The target is a Prevotella protein containing a CdiA C-terminal tRNA nuclease domain, modelled with this sequence: MYLDSEKSDKFKASTPDGKIEKFAMDVKTIGKTGKYIIKSTLEKASRQGARTVVLMQGTKKMTRQYVERQISLFQQKSPKRARDKMEYVIVVGASGNVHRHKLK

The starting binder is a 118-residue nanobody: QVQLQESGGGLVQAGGSLRLSCAASAAISSFLTMGWYRQAPGKERAAAAAASRSGNTDAADSVKGRFTISRDNAKNTVYLQMNSLKPEDTAVYYCAALRRGGNFVLYWGQGTQVTVSS

A model of the two together, with the target as the first chain:
């Protein structure tokens, strides 16, 4: 199972920002909102080995407040194994705004 | 700065196919994520598909199974293969690329029109 089509660069993880560039990164388009949509997305990405998840905004209902609540739920209620692995959530807004959420 | 130029849009009958291209003025291996947003008339711009540098891809539920995103690092180009097109796919399609610097920087193309007639 590969998160990319080439060898992983995770052996080059010398800094937190270097890790964001070198390790498995999951990308998801978010077209709906609900109680646990992003929390569940982060849990699934963590199970697949991702340490950074990029969320592409697919609905205006995916507000900064909604994302922050979902990250908080993930950090408070998701399994420790999932929480301990995730480092960044990056939101790419349809209006051009980019927000980085550092979890660790 | 990085420039992104979309091409491949046009008029197509429902059920048809188009392939959009997004050529970058910098090596696309330097982008963490590249993707396509679209904006239909009277609608908000919304993500349609994305690909991470590590090869992970995703597409919006409304286009899953019909749209496929791919990257060609040698040509510095990202493609969107659009099959089984529907009138509701009519939109301006924008290429976007996310690059890490001191902060994250997002680049946009100018857009290419896709019109799907019934």
């Amino acid at each position: 199972m590969y998160l990319d089509s080439e060898k992983s660069d995770k052996f080059k993880a010398s800094t937190p920002d270097g890790k964001i560039e070198k390790f498995a990164m999951d990308v998801k388009t978010i077209g709906k909102t609900g109680k646990y949509i992003i929390k569940s997305t982060l849990e699934k990405a963590s199970r697949q080995g991702a340490r950074t998840v990029v969320l592409m905004q697919g609905t205006k209902k995916m507000t900064r407040q909604y994302v922050e609540r979902q990250i908080s739920l993930f950090q408070q209620k998701s399994p420790k194994r999932a929480r301990d692995k995730m480092e960044y959530v990056i939101v790419v807004g349809a209006s051009g705004n980019v927000h980085r959420h550092k979890l660790k | 700065q990085v420039q992104l130029q979309e091409s491949g849009g046009g008029l197509v009958q429902a059920g048809g196919s188009l392939r959009l291209s997004c050529a970058a003025s910098a090596a696309i291996s330097s982008f963490l994520t590249m993707g396509w947003y679209r904006q239909a008339p009277g609608k908000e711009r919304a993500a349609a598909a994305a690909a991470s540098r590590s090869g992970n891809t995703d597409a919006a539920d409304s286009v899953k199974g019909r749209f496929t995103i791919s990257r060609d690092n040698a040509k510095n180009t990202v493609y969107l293969q659009m099959n089984s097109l529907k009138p509701e796919d009519t939109a301006v399609y924008y290429c976007a690329a996310l690059r890490r610097g001191g902060n994250f920087v997002l680049y946009w193309g100018q857009g290419t029109q896709v019109t799907v007639s019934s």

The site spans the target's strand residues M25 to T29, a hydrophobic surface including V54, M56, I90, V92 and V98, and an acidic edge at D17 and E21. The nanobody's CDR2 follows the strand, CDR1, CDR3 and the framework cover the hydrophobic surface, and CDR3 also reaches the acidic edge.

Numbering is sequential along each chain rather than by an antibody scheme, and all mutations are in the binder. Structures and outcomes alike come from computation, not experiment. Each variant is built on and compared with the baseline, the best design so far.

## Variant 1: N56V+L98F

Binder N56 hydrogen-bonds to target D26 and the V27 backbone, while binder L98 rests on target V98. With N56V+L98F, the target is predicted to find the nanobody a looser partner. F98 adds contact with target I90, but V56 only grazes the strand. The lost hydrogen bonds may be responsible, although neither mutation is tested alone.

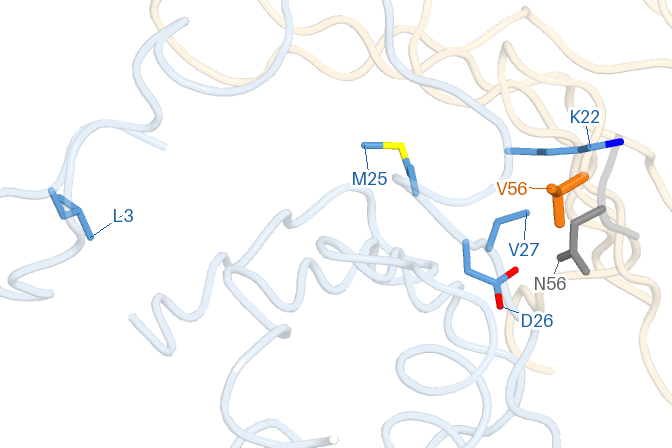
N56V beside target M25, D26 and V27, with the old side chain gray, the new one orange and target residues blue. Dashes in these pictures mark polar contacts in a single prediction; some don't hold up in repeat predictions, and the text doesn't count them.

## Variant 2: T33S+L106H

Binder T33 touches target V54 and M56, and binder L106 lies against target V92, G96 and V98. The modelled complex holds less tightly than the baseline. S33 hardly reaches the target, and H106 loses target G96. Smaller or more polar side chains probably cover this hydrophobic surface less well.

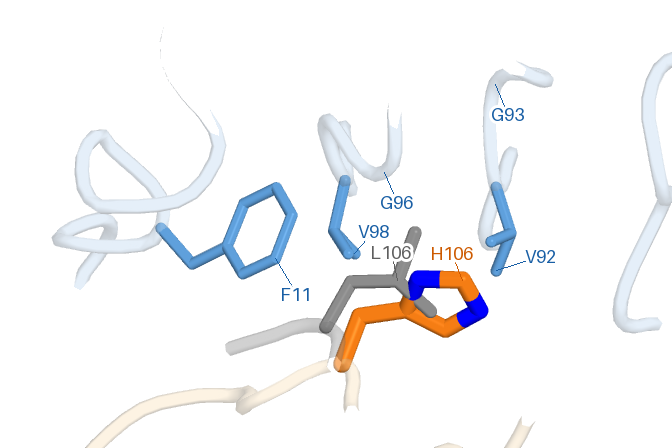
L106H with target V92, G96 and V98.

## Variant 3: D58Y+L106N

Binder D58 touches target K28 and hydrogen-bonds to the side chain and backbone of target T29, while binder L106 sits on the hydrophobic surface. We expect far weaker binding than the baseline's. Y58 meets target T29 without hydrogen bonds, and N106 bonds to the target's G96 backbone but leaves V92. The pose shifts and binder Y37 loses its hydrogen bond to target V92, suggesting that the disruption spreads.

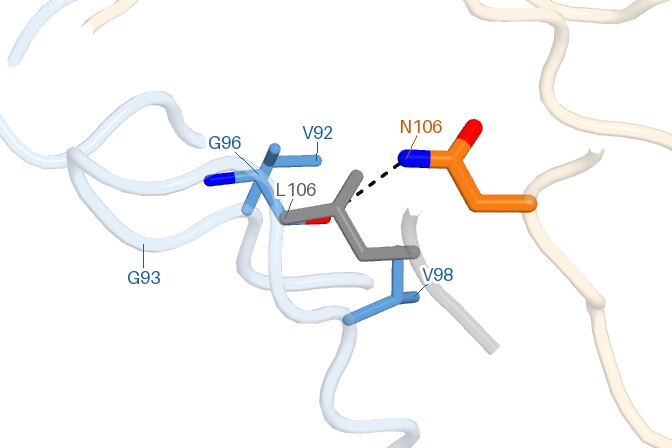
L106N with target V92, G96 and V98.

## Variant 4: N56D+D58E

Both original residues hydrogen-bond to the target strand between D26 and T29. By the model's reckoning, this variant is a far weaker binder than the baseline. E58 gains a salt bridge to target K28 but gives up the T29 bonds, and D56 sits near the like charge of target D26. Glutamate may be too long to reproduce aspartate's bonding geometry.

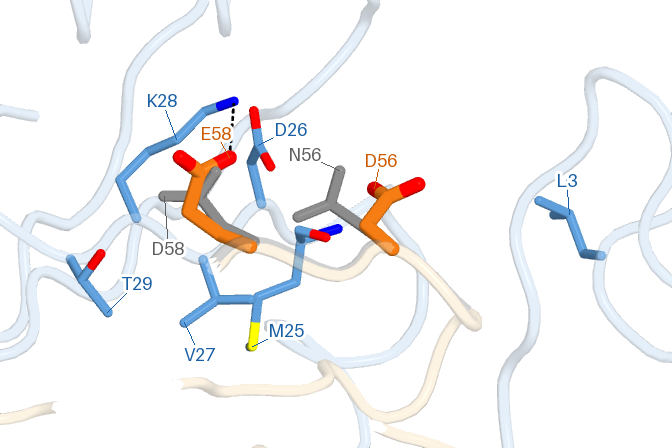
N56D+D58E along target D26, V27, K28 and T29.

## Variant 5: D58N

This mutation removes the charge from binder D58, which contacts target K28 and T29. The variant is predicted to bind less tightly than the baseline. N58 keeps the same contacts, so the charge itself probably helps, perhaps by attracting target K28. Farther away, binder R100 loses its salt bridge to target E21 and lies near the target's own R100, which may also contribute.

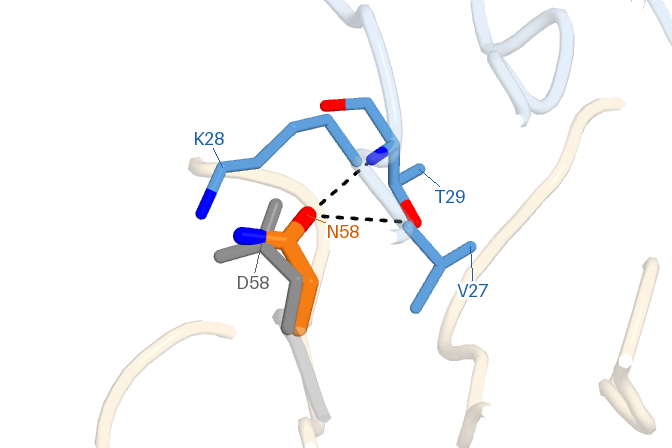
D58N with target V27, K28 and T29.

## Variant 6: G55H

Binder G55, in CDR2, has no consistent contact with the target. If G55H is introduced, predicted affinity stays about the same. Histidine likewise finds no lasting partner, which probably explains why its bulk is tolerated. The starting design remains the baseline.

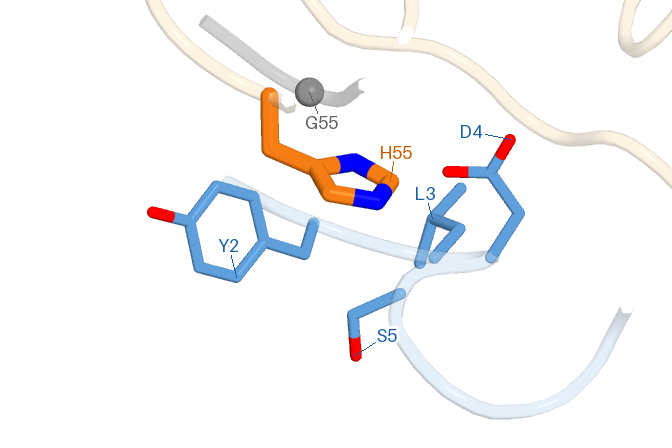
G55H with target Y2, L3, D4 and S5.

## Variant 7: S52F+F104M

Binder S52 touches target M25 and V27 and hydrogen-bonds to the M25 backbone, while binder F104 contacts target I20, I90, V98 and R100. The computed complex is looser than the baseline. F52 keeps the packing, but binder positions 52, 54 and 56 lose their bonds to the target backbone, and M104 retains only target I90 and R100. Either crowding in CDR2 or thinner hydrophobic coverage could account for this.

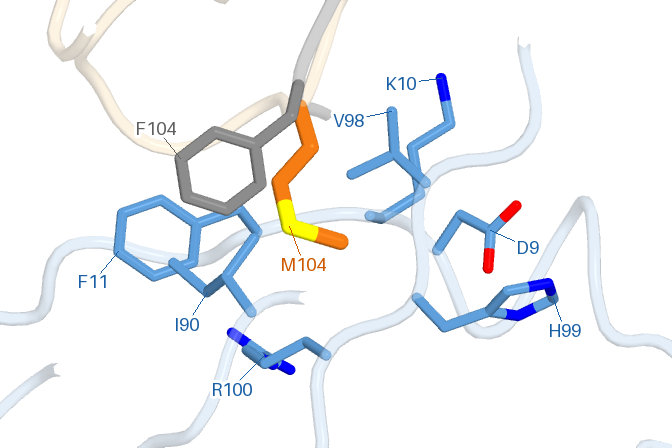
F104M with target I90, V98 and R100.

## Variant 8: L32V

Binder L32, in CDR1, leans on target E21 and M25. For L32V, we expect binding on par with the baseline's. Valine keeps only the M25 contact and the pose shifts, suggesting that leucine's extra reach is dispensable. The mutation is not carried forward.

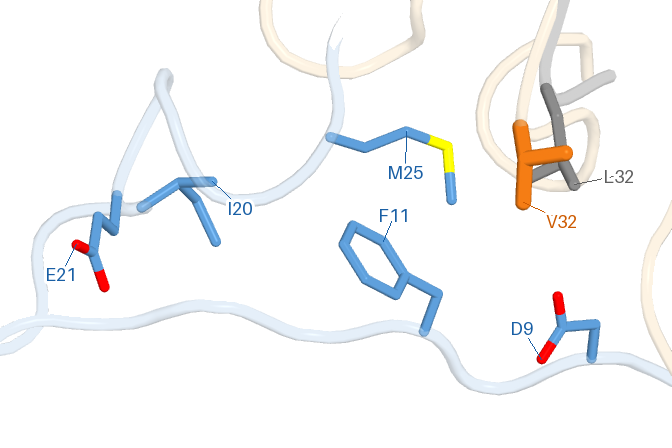
L32V with target I20, E21 and M25.

## Variant 9: N56F+D58E

These mutations replace the binder's hydrogen-bonding side chains opposite target D26, V27 and T29. The model makes this a much weaker binder than the baseline. F56 lies against target M25 and D26, and E58 against V27 to T29, but neither forms a hydrogen bond. Packing alone appears to be a poor substitute along this strand.

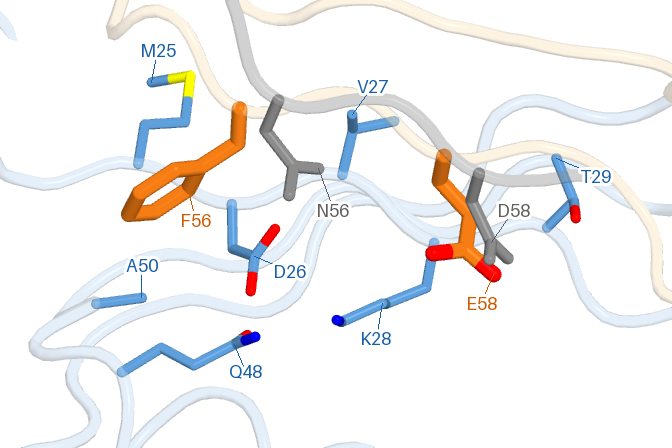
N56F+D58E along target M25 to T29.

## Variant 10: R100Y

Binder R100, in CDR3, forms salt bridges with target D17 and E21. The variant is predicted to bind more tightly and becomes the baseline. Y100 rests against target D17 and I20. Exposed salt bridges often yield little once desolvation is paid for, and the gain may come from aromatic packing or from removing a positive charge near target R100.

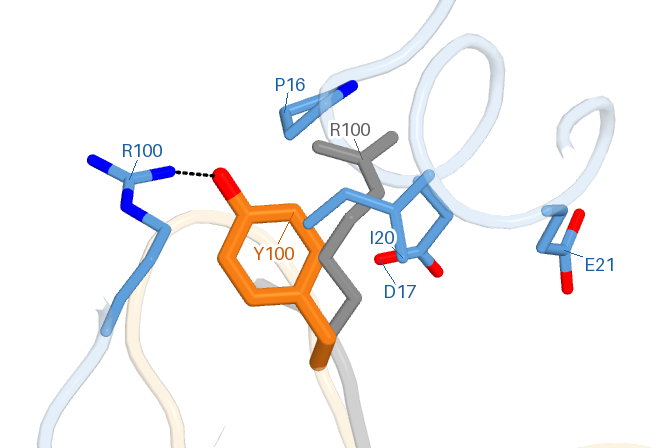
R100Y with target D17, I20, E21 and R100.

## Variant 11: D58E+A59G

Binder D58 and the backbone of binder A59 both hydrogen-bond to target T29. With D58E+A59G, the nanobody is expected to be a far looser partner than the new baseline. E58 forms a salt bridge with target K28, but both positions lose their T29 bonds. The longer acid again seems a poor fit, and glycine may also loosen the backbone.

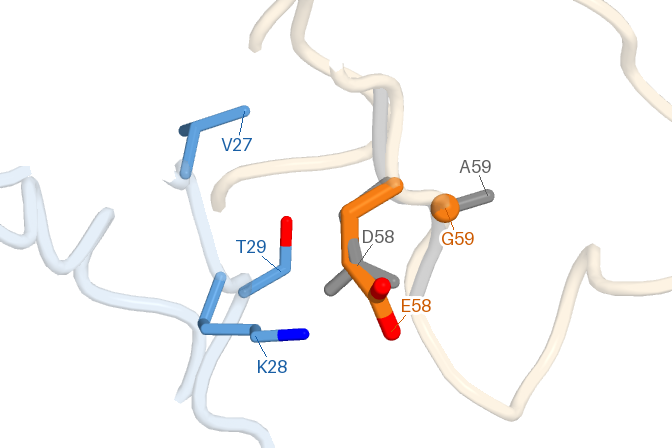
D58E+A59G with target V27, K28 and T29.

## Variant 12: Y100H

Histidine replaces binder Y100, which touches target D17 and I20. The modelled complex is about as tight as the baseline, which keeps tyrosine. H100 contacts only target D17, so packing on I20 from this position appears unnecessary.

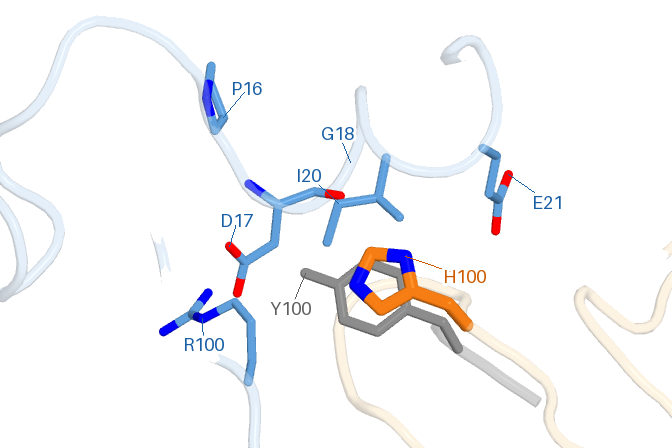
Y100H with target D17, I20 and E21.

## Variant 13: R53T+Y100F

In the baseline, binder R53 forms a salt bridge with target E21, and binder Y100 meets target D17 and I20. We expect this variant to bind about as well as the baseline, and it is not adopted. Neither T53 nor F100 holds a steady contact. This suggests that R100Y owes more to the removal of arginine than to tyrosine's own contacts.

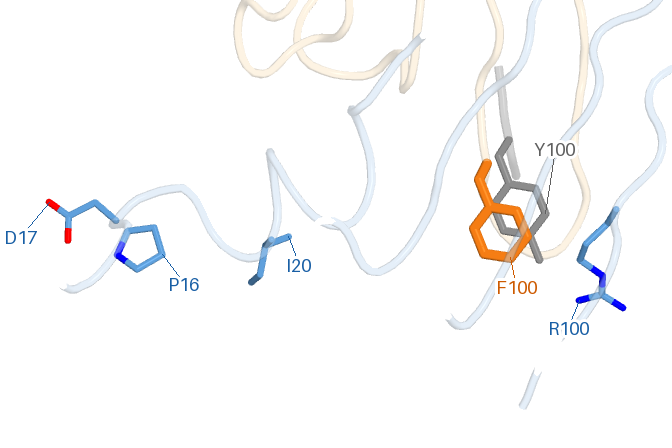
Y100F with target D17, I20 and R100.

## Variant 14: S52T+N56D

Binder S52 now touches target M25 and V27, and binder N56 touches target D26, neither with a hydrogen bond. By the model's reckoning, the variant roughly matches the baseline, which is retained. T52 keeps serine's contacts, while D56 faces the like charge of target D26. Either that repulsion costs little or threonine offsets it.

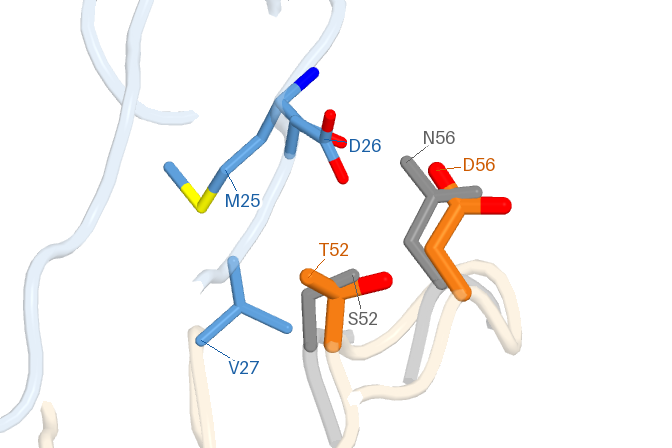
S52T+N56D with target M25, D26 and V27.

## Variant 15: T33V+S52T

Binder T33 sits on target V54 and M56, and binder S52 on target M25 and V27. The variant is predicted to bind more tightly than the baseline, and both mutations are carried forward. V33 keeps the same partners, T52 adds target D26, and binder E44 gains contacts with target T59 and K60. Valine swaps threonine's hydroxyl for a methyl group, which plausibly suits the hydrophobic surface, but neither mutation is isolated.

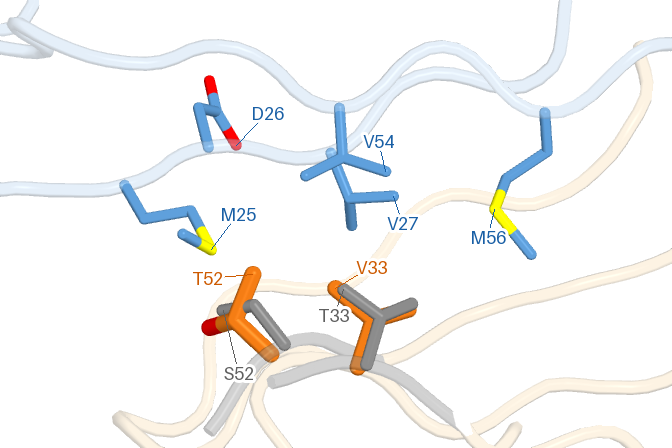
T33V+S52T with target M25, D26, V27, V54 and M56.

## Variant 16: S29T+N56S

Binder S29 makes no lasting contact, and binder N56 now hydrogen-bonds to the backbone of target M25. With S29T+N56S, the target is predicted to find an essentially unchanged partner, so the baseline stands. Binder T29 also stays out of contact, while S56 bonds to target D26. One polar contact apparently substitutes for another.

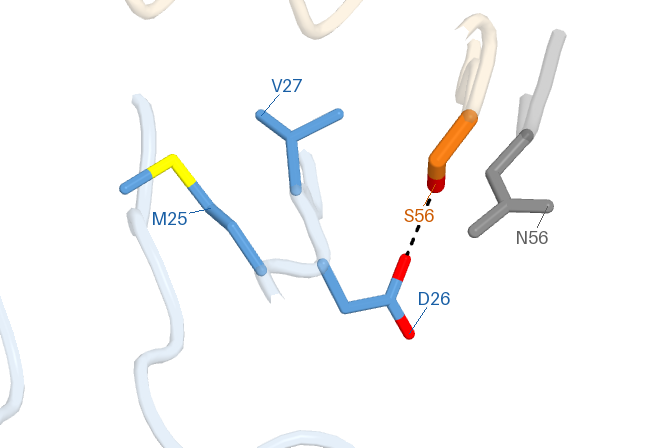
N56S with target M25, D26 and V27.

## Final design and target preferences

The best design carries T33V+S52T+R100Y. It is predicted to bind far more strongly than the starting nanobody, and its interface is modelled with confidence.

Final sequence: QVQLQESGGGLVQAGGSLRLSCAASAAISSFLVMGWYRQAPGKERAAAAAATRSGNTDAADSVKGRFTISRDNAKNTVYLQMNSLKPEDTAVYYCAALRYGGNFVLYWGQGTQVTVSS

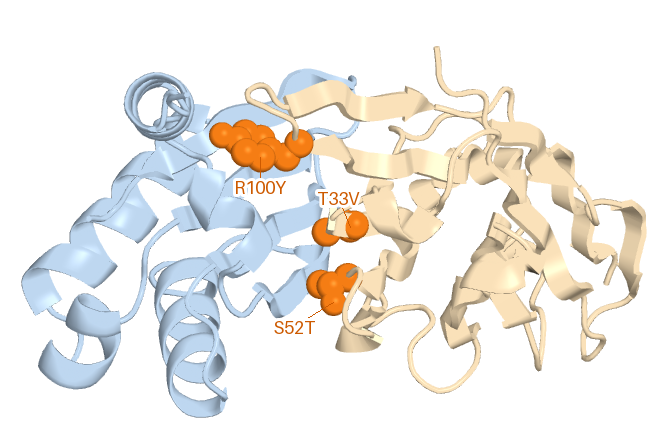
The final complex, with the target pale blue, the binder pale orange and side chains that differ from the start as orange spheres.

Along the target strand, the predictions favor aspartate at binder position 58, which joins the backbone of binder A59 and A60 in hydrogen-bonding to target T29. Every variant replacing it fares worse, although only D58N tests the position alone. Compact polar residues suit the neighboring binder positions: threonine or serine at 52, and asparagine or serine at 56.

Over the hydrophobic surface, the favored design places nonpolar V33, F104 and L106, supported by its untested framework residues Y37, A47 and W108. At binder position 100, the predictions prefer tyrosine to arginine despite the nearby acids, and other uncharged rings do about as well. Binder positions 29, 32, 53 and 55 tolerate the substitutions tried.

The changes to avoid, inferred mostly from paired mutations, are lengthening or neutralizing binder D58, placing hydrophobic side chains at 52 or 56, and reducing nonpolar coverage at 33, 104 or 106.